The starting design is an antibody Fv modelled against a putative RNA-binding protein from Trypanosoma brucei.

Target sequence: GSHMRVQVSGLSDETTWHTLKDHLRQAGEVTFCKVFSGGRAVVEFVTPEDAARAITELQASELEGATLFLR

Starting design: VH: EVQLQQSGAEVVRSGASVKLSCTASGFTFSNYVTHWVKQRPEKGLEWIGWIYSDDFIDYVPKFQGKATMTADTSSNTAYLQLSSLTSEDTAVYYCNADQGPESFAMDYWGQGTLVTVSA VL: DIVMTQSQKFMSTSVGDRVSITCKASQNVLNDLAWYQQKPGQSPKLMIYSASNRATGVPDRFTGSGSGTDFTLTISNMQSEDLADYFCQQSYGNPYTFGAGTKLELK

Co-folded model of the target and the binder:
């Protein structure tokens, strides 16, 4: 369960689950993506390897003018 | 099989509070987002908000201060507390579980809990 | 808030008919649209998600179509068990919002 899920913060108010999912696709296929108010989201990848890649490779990446923190 | 079992009907006084529960079997709330929905016959369905964890909660603005959602993963139970009850709070309240980005809008619903607010 | 409009509150129909229920969003919601069925005394049941995908166990006579702002739920070969209220719901924007519903009734 938790090894495939990534918590995201720092999102712009413009960011939707569509735009976040498209951004995170660089690390792998996304099967769960829920964007909450306050620039936060919970995301699930198909594999734990993809989740780990997202945390490493998309850390501090930019989406819609905002810098993302992944954990 | 996935099931959501909600607590029984409540008759409560105006001005009081009530706490409703929603217990899951067949999955844990840590794997789902729990939604709460209010239904009145003449007003249709109103989304109250959703909760993933204590750190991931959203309320519709009209329900901020009225509704408080919490979850207890050890008992697989989500809670909805309604405060300062008025006749406008008389409704059926549903919990539901949402487990997917594209496929699972509100795909598992509890049976609903009727709350009746008396003067 | 995104307003979801179901222009027909009631629709009269007969067993065997093709019925189309419409839902219009006040802004583009892409395909983030679900349809629910609710029978008296029961909780809503998810029928269609992502505008056109049938939920598990939903008969193939239920078809969802549309995207953007205009959506349709079509029931081919209407059955008596299909008599219910039908609600659309968008999940594109926060807050999620529902249509007011369309109740199918026998002629």
């Amino acid at each position: 369960g938790s090894h495939m899920r990534v918590q995201v913060s720092g999102l712009s108010d413009e960011t939707t689950w569509h735009t976040l999912k498209d951004h995170l696709r660089q690390a792998g296929e996304v099967t769960f993506c829920k964007v909450f108010s306050g620039g936060r989201a919970v995301v699930e990848f198909v594999t734990p390897e993809d989740a780990a890649r997202a945390i490493t490779e998309l850390q501090a990446s930019e989406l819609e003018g905002a810098t993302l923190f992944l954990r | 099989e996935v099931q959501l079992q909600q607590s029984g009907a409540e008759v409560v006084r105006s001005g009081a509070s009530v706490k409703l529960s929603c217990t899951a079997s067949g999955f844990t709330f840590s794997n789902y987002v729990t939604h709460w929905v209010k239904q009145r016959p003449e007003k249709g369905l109103e989304w109250i908000g959703w909760i993933y964890s204590d750190d991931f909660i959203d309320y519709v603005p009209k329900f901020q201060g009225k509704a408080t959602m919490t979850a207890d993963t050890s008992s697989n139970t989500a809670y909805l507390q309604l405060s300062s009850l008025t006749s406008e709070d008389t409704a059926v309240y549903y919990c539901n579980a949402d487990q997917g980005p594209e496929s699972f809008a509100m795909d598992y619903w509890g049976q609903g809990t009727l709350v009746t607010v008396s003067a | 808030d995104i307003v979801m409009t179901q222009s027909q509150k009631f629709m009269s129909t007969s067993v065997g008919d093709r019925v189309s229920i419409t839902c219009k969003a006040s802004q583009n919601v892409l395909n983030d649209l679900a349809w629910y069925q609710q029978k008296p005394g029961q909780s809503p049941k998810l029928m269609i998600y992502s505008a056109s995908n049938r939920a598990t166990g939903v008969p193939d006579r239920f078809t969802g179509s549309g995207s953007g702002t205009d959506f349709t739920l079509t029931i081919s070969n209407m059955q008596s068990e299909d008599l219910a209220d039908y609600f659309c719901q968008q999940s594109y924007g926060n807050p999620y919002t529902f249509g007011a519903g369309t109740k199918l009734e026998l002629k």

Every structure here is predicted, and every binding outcome is inferred from those models, not measured. Binder residues are marked heavy or light and numbered sequentially along each chain, not by an antibody scheme.

The heavy chain covers the target's strands, with heavy W50, Y52 and F56 gathered around target F36 and heavy D98 pairing with target K34. Light L30, D32 and Y92 meet the target around its helical residues W17 and H18. Each round edits the working design, the best one so far.

Problem 1. What does heavy Y52->F + light G93->R do, in CDR-H2 and CDR-L3?

Solution. Computed binding goes up, and both edits enter the working design. Without its hydroxyl, heavy F52 loses a hydrogen bond to target R5 but packs against target R5 and F32 as well as F36 and V42. Light R93 hydrogen-bonds to the backbone of target D13 and E14, where glycine made no lasting contact. Heavy F104 also meets target W17. Either edit could be responsible.

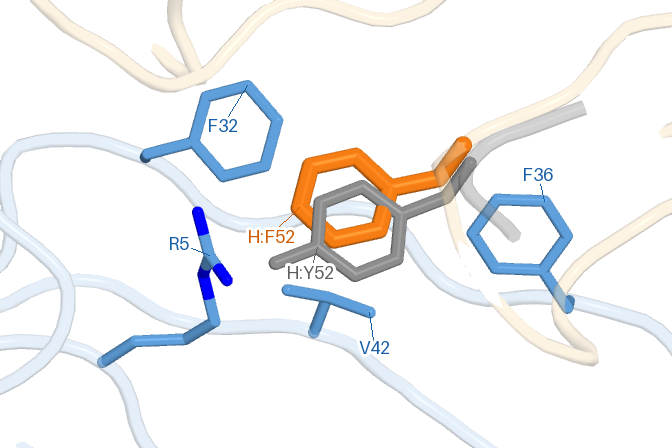
Heavy Y52->F is shown with the old side chain gray, the new one orange, and target R5, F32, F36 and V42 blue. In every panel, a dashed line is a polar contact in that particular model; the text follows the consensus of the predictions, so the two can differ.

Problem 2. How does heavy F56->I + light R93->N fare?

Solution. Predicted affinity falls sharply. The heavy F56 ring spans target Q7, F36, R40, A41 and V42, whereas isoleucine reaches only F36. The shorter light N93 loses the backbone bonds. Both losses plausibly contribute, and neither edit is kept.

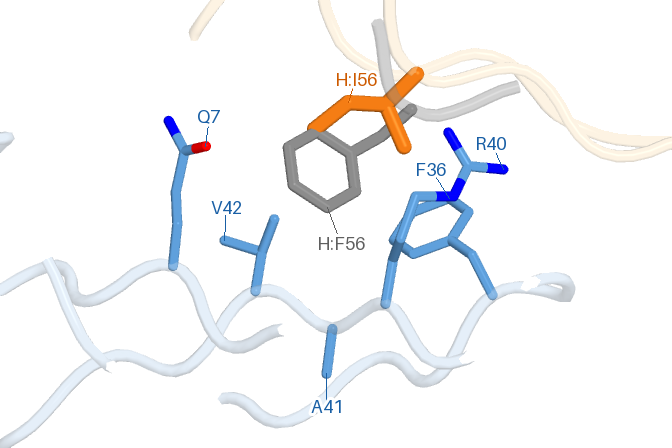
Heavy F56->I is shown with target Q7, F36, R40, A41 and V42.

Problem 3. What follows from heavy F52->N + heavy D55->A, both in CDR-H2?

Solution. The pair is predicted to be very harmful and is dropped. Beforehand, heavy F52 lies against the target's strands and heavy D55 only grazes target R40. The variant cannot be placed reliably, so blaming lost aromatic packing is only an inference.

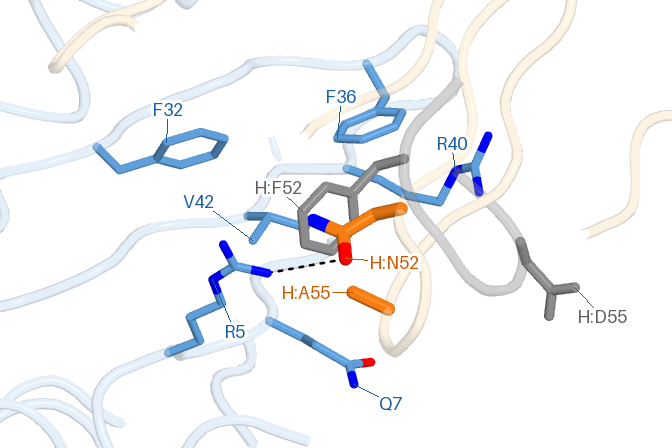
Heavy F52->N + heavy D55->A appears with target R5, Q7, F32, F36, R40 and V42.

Problem 4. What is the effect of heavy P101->L + light R93->K, one in each CDR3?

Solution. Computed binding goes down, so the working design stands. Leucine gives up the proline's packing on target W17, T31, F32 and C33. Lysine keeps the backbone bond to target D13 but not E14, and heavy F52 leaves target F36. The round cannot separate these costs.

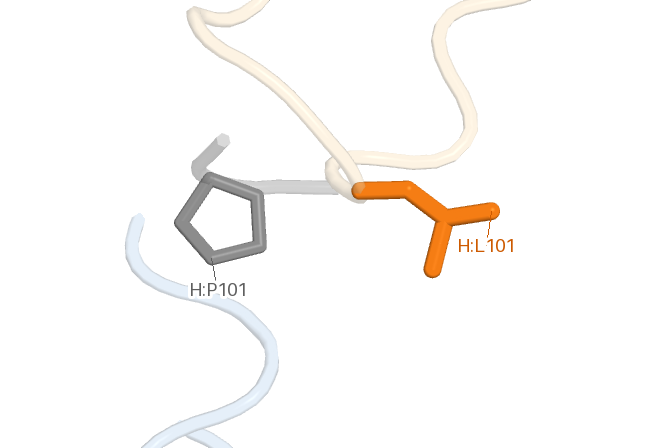
Heavy P101->L is shown with the old binder laid onto the new pose.

Problem 5. How does the design respond to heavy D58->N + light R93->N?

Solution. Predicted affinity falls steeply, and the pair is discarded. Heavy D58, in CDR-H2, ordinarily hydrogen-bonds to the side chain and backbone of target S37, while light R93 holds target D13 and E14. Both loop attachments may suffer, but the new pose is too uncertain to tell.

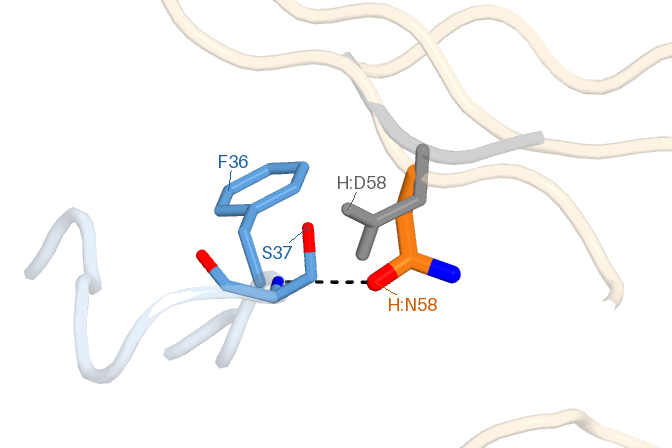
Heavy D58->N is drawn beside target F36 and S37.

Problem 6. What happens with heavy F56->I + heavy P101->M?

Solution. Computed binding goes far down, and neither edit stays. Isoleucine again retains only target F36, and methionine just brushes target T31. Heavy V33 gains target F32, but heavy F52 loses target F36 and heavy F104 loses target W17. As in round 2, removing the broad ring is a likely cost, though never tested alone.

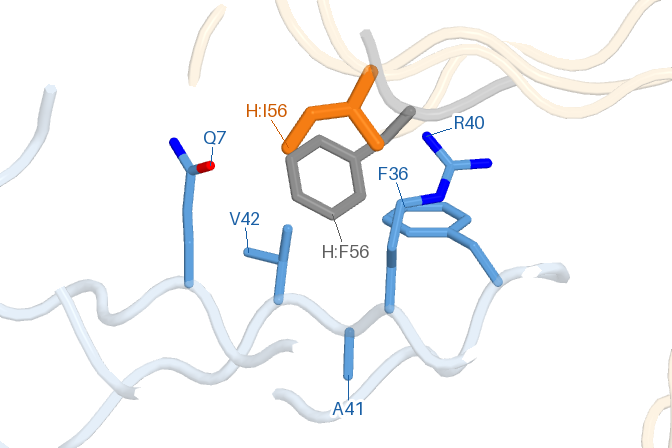
Heavy F56->I appears alongside target Q7, F36, R40, A41 and V42.

Problem 7. Where does heavy D58->Y + light D32->V, the latter in CDR-L1, lead?

Solution. It is predicted to be harmful and is set aside. Tyrosine still rests on target F36 and valine on target W17, but the aspartates' hydrogen bonds to target S37, W17 and H18 vanish, and heavy F56 loses target A41. New bonds from the heavy I57 backbone to target S37, and light R93 packing on target T16, apparently fail to compensate.

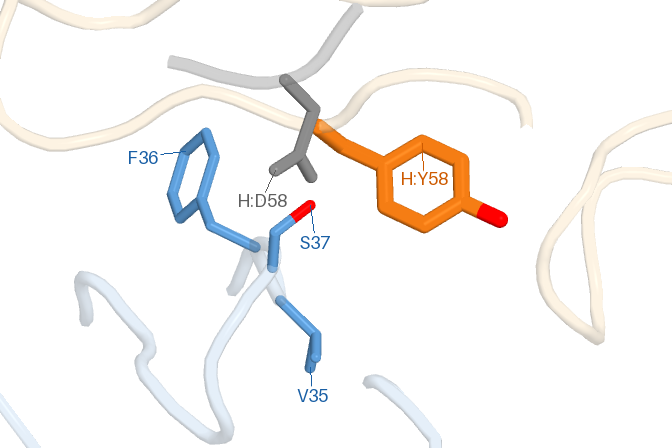
Heavy D58->Y is shown near target V35, F36 and S37.

Problem 8. What does heavy P101->V + heavy E102->D do to CDR-H3?

Solution. The pair is predicted to be harmless, but brings no clear gain and is not adopted. Valine only skims target T31, and the shorter acid loses the salt bridge to target K21. The contacts do not explain this tolerance, which suggests those interactions are dispensable.

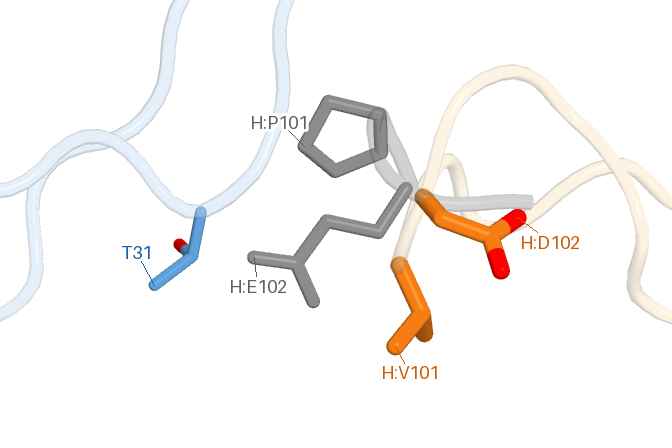
Heavy P101->V + heavy E102->D is shown with target T31, the old binder overlaid on the new pose.

Problem 9. How does light Y92->L, in CDR-L3, fare?

Solution. Predicted affinity rises, and the edit joins the working design. Tyrosine touches target T16 and H18, while leucine touches only T16. A smaller aliphatic group may fit more easily at the edge of the helix, although the contacts alone do not account for the gain.

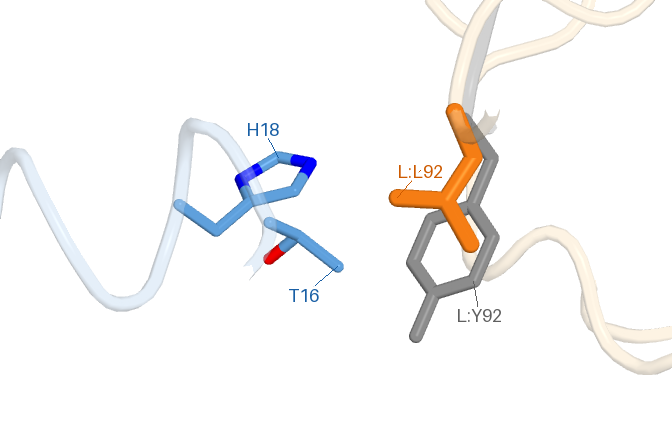
Light Y92->L is drawn with target T16 and H18.

Problem 10. What comes of heavy D98->E in CDR-H3?

Solution. Computed binding goes down, so aspartate stays. Both acids form a salt bridge with target K34, leaving no lost contact to blame. Glutamate's extra methylene may make the same pairing more strained.

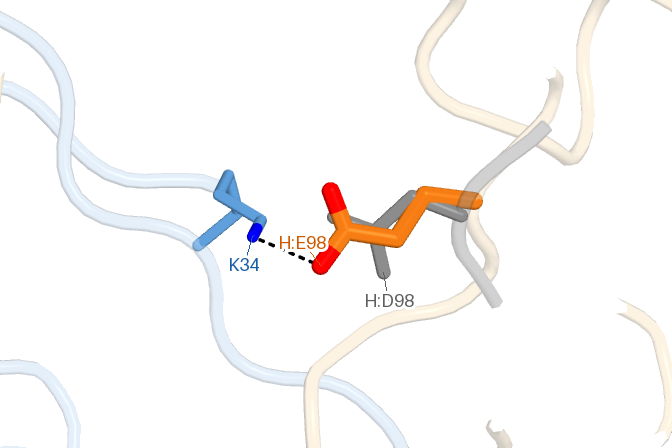
Heavy D98->E appears next to target K34.

Problem 11. What is the result of heavy S53->D + heavy S103->Y, in CDR-H2 and CDR-H3?

Solution. A large fall in predicted affinity rules the pair out. Neither serine has a stable target partner. Aspartate adds a salt bridge to target R5 and tyrosine adds no contact, while heavy P101 loses target F32 and heavy E102 loses target K21. The bulky tyrosine may distort CDR-H3.

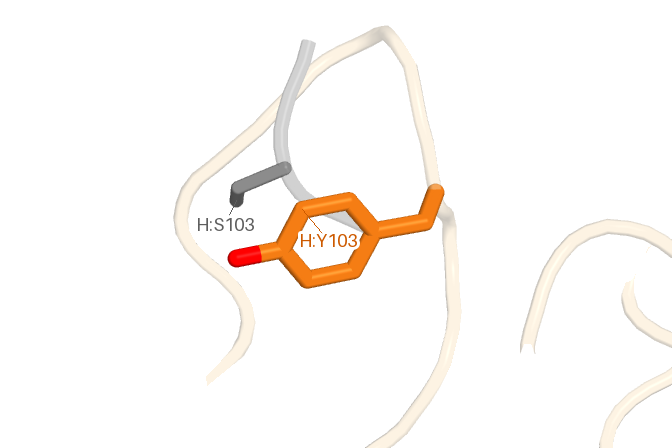
Heavy S103->Y is shown with the old binder superimposed on the new pose.

Problem 12. How does heavy G100->P, in CDR-H3, affect the design?

Solution. The edit is predicted to be harmful, and glycine remains. Glycine lightly touches target F32 and K34. Proline settles against target F32, but neighbouring heavy P101 loses target W17 and F32. Since round 8 tolerates losing those contacts, proline's restricted backbone may be the greater problem.

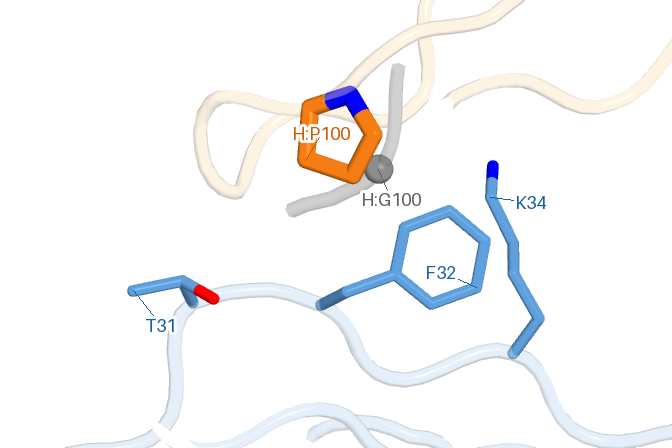
Heavy G100->P is drawn with target T31, F32 and K34.

Problem 13. What does heavy S103->Y + heavy A105->G, both in CDR-H3, bring?

Solution. Computed binding goes down markedly, and the pair is left behind. Neither position steadily touches the target before or after. Heavy E102 gains target W17 and light Y96 bonds to target K34, but heavy P101 loses target F32 and light R93 loses target D13. This suggests an indirect effect on loop shape, with the tyrosine shared with round 11 a suspect.

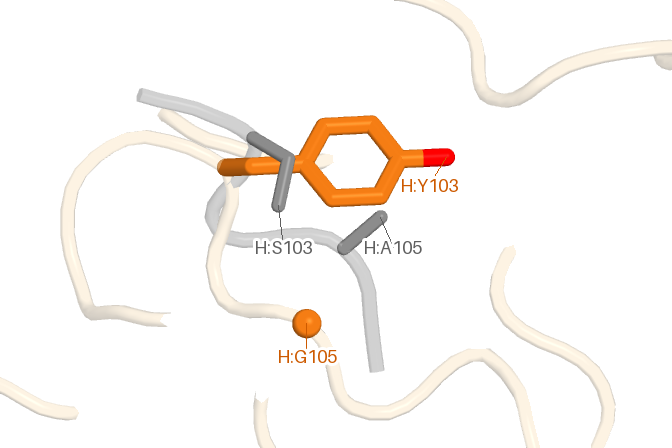
Heavy S103->Y + heavy A105->G is shown with no target residue near enough to draw.

Problem 14. What happens with heavy D58->F alone?

Solution. Predicted affinity falls greatly, so the edit is rejected. In the working design, heavy D58 hydrogen-bonds to target S37 and also forms a salt bridge with target R40. A phenyl ring can do neither, a plausible explanation, though the variant has no trustworthy pose.

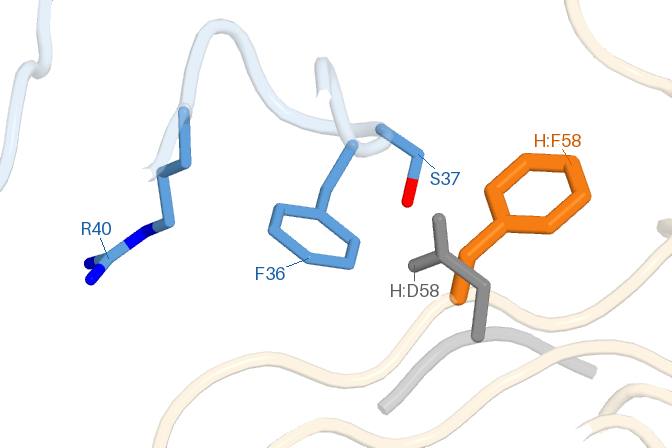
Heavy D58->F appears with target F36, S37 and R40.

Problem 15. How does heavy V33->I, in CDR-H1, turn out?

Solution. It is predicted to be strongly harmful, and valine stays. Isoleucine keeps target K34 and adds target F32, but heavy F52 loses target F36. The extra carbon may crowd the neighbouring aromatic packing.

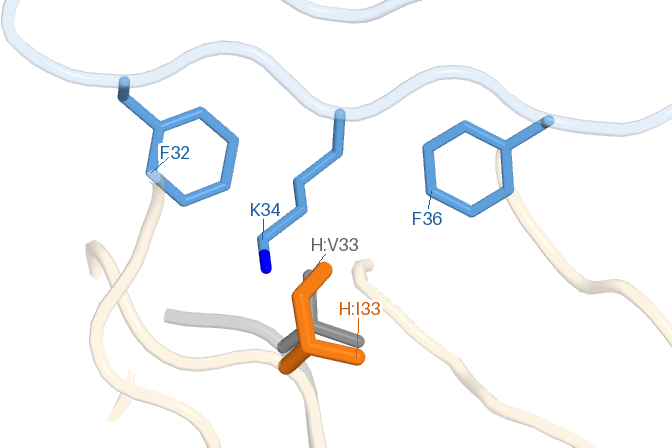
Heavy V33->I is shown with target F32, K34 and F36.

The best design overall carries heavy Y52->F + light Y92->L + light G93->R. Its predicted affinity is higher than the starting design's, and its interface is modelled with confidence.

Final design: VH: EVQLQQSGAEVVRSGASVKLSCTASGFTFSNYVTHWVKQRPEKGLEWIGWIFSDDFIDYVPKFQGKATMTADTSSNTAYLQLSSLTSEDTAVYYCNADQGPESFAMDYWGQGTLVTVSA VL: DIVMTQSQKFMSTSVGDRVSITCKASQNVLNDLAWYQQKPGQSPKLMIYSASNRATGVPDRFTGSGSGTDFTLTISNMQSEDLADYFCQQSLRNPYTFGAGTKLELK

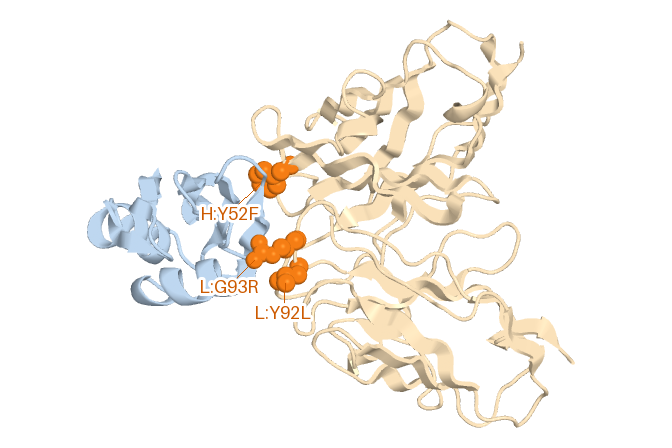
The final complex shows the target in pale blue, the binder in pale orange, and side chains that differ from the start as orange spheres.

On this target's strands, the predictions favor aromatic rings at heavy 52 and 56, beside the untested heavy W50, around target F36 and V42. They favor compact partners for target K34: valine at heavy 33 and aspartate at heavy 98. They also favor aspartate at heavy 58 for target S37 and R40, and leucine at light 92 against target T16. Paired edits lend less direct support to aspartate at light 32 for target W17 and H18, and arginine at light 93 for the backbone of target D13 and E14.

Heavy 101 and 102 appear to allow some change. The predictions argue against lengthening heavy 33 or 98, placing a ring at heavy 58, stiffening heavy G100 with proline and, probably, adding bulk at heavy 103. An added contact does not by itself raise computed binding, especially when established ones are lost alongside it.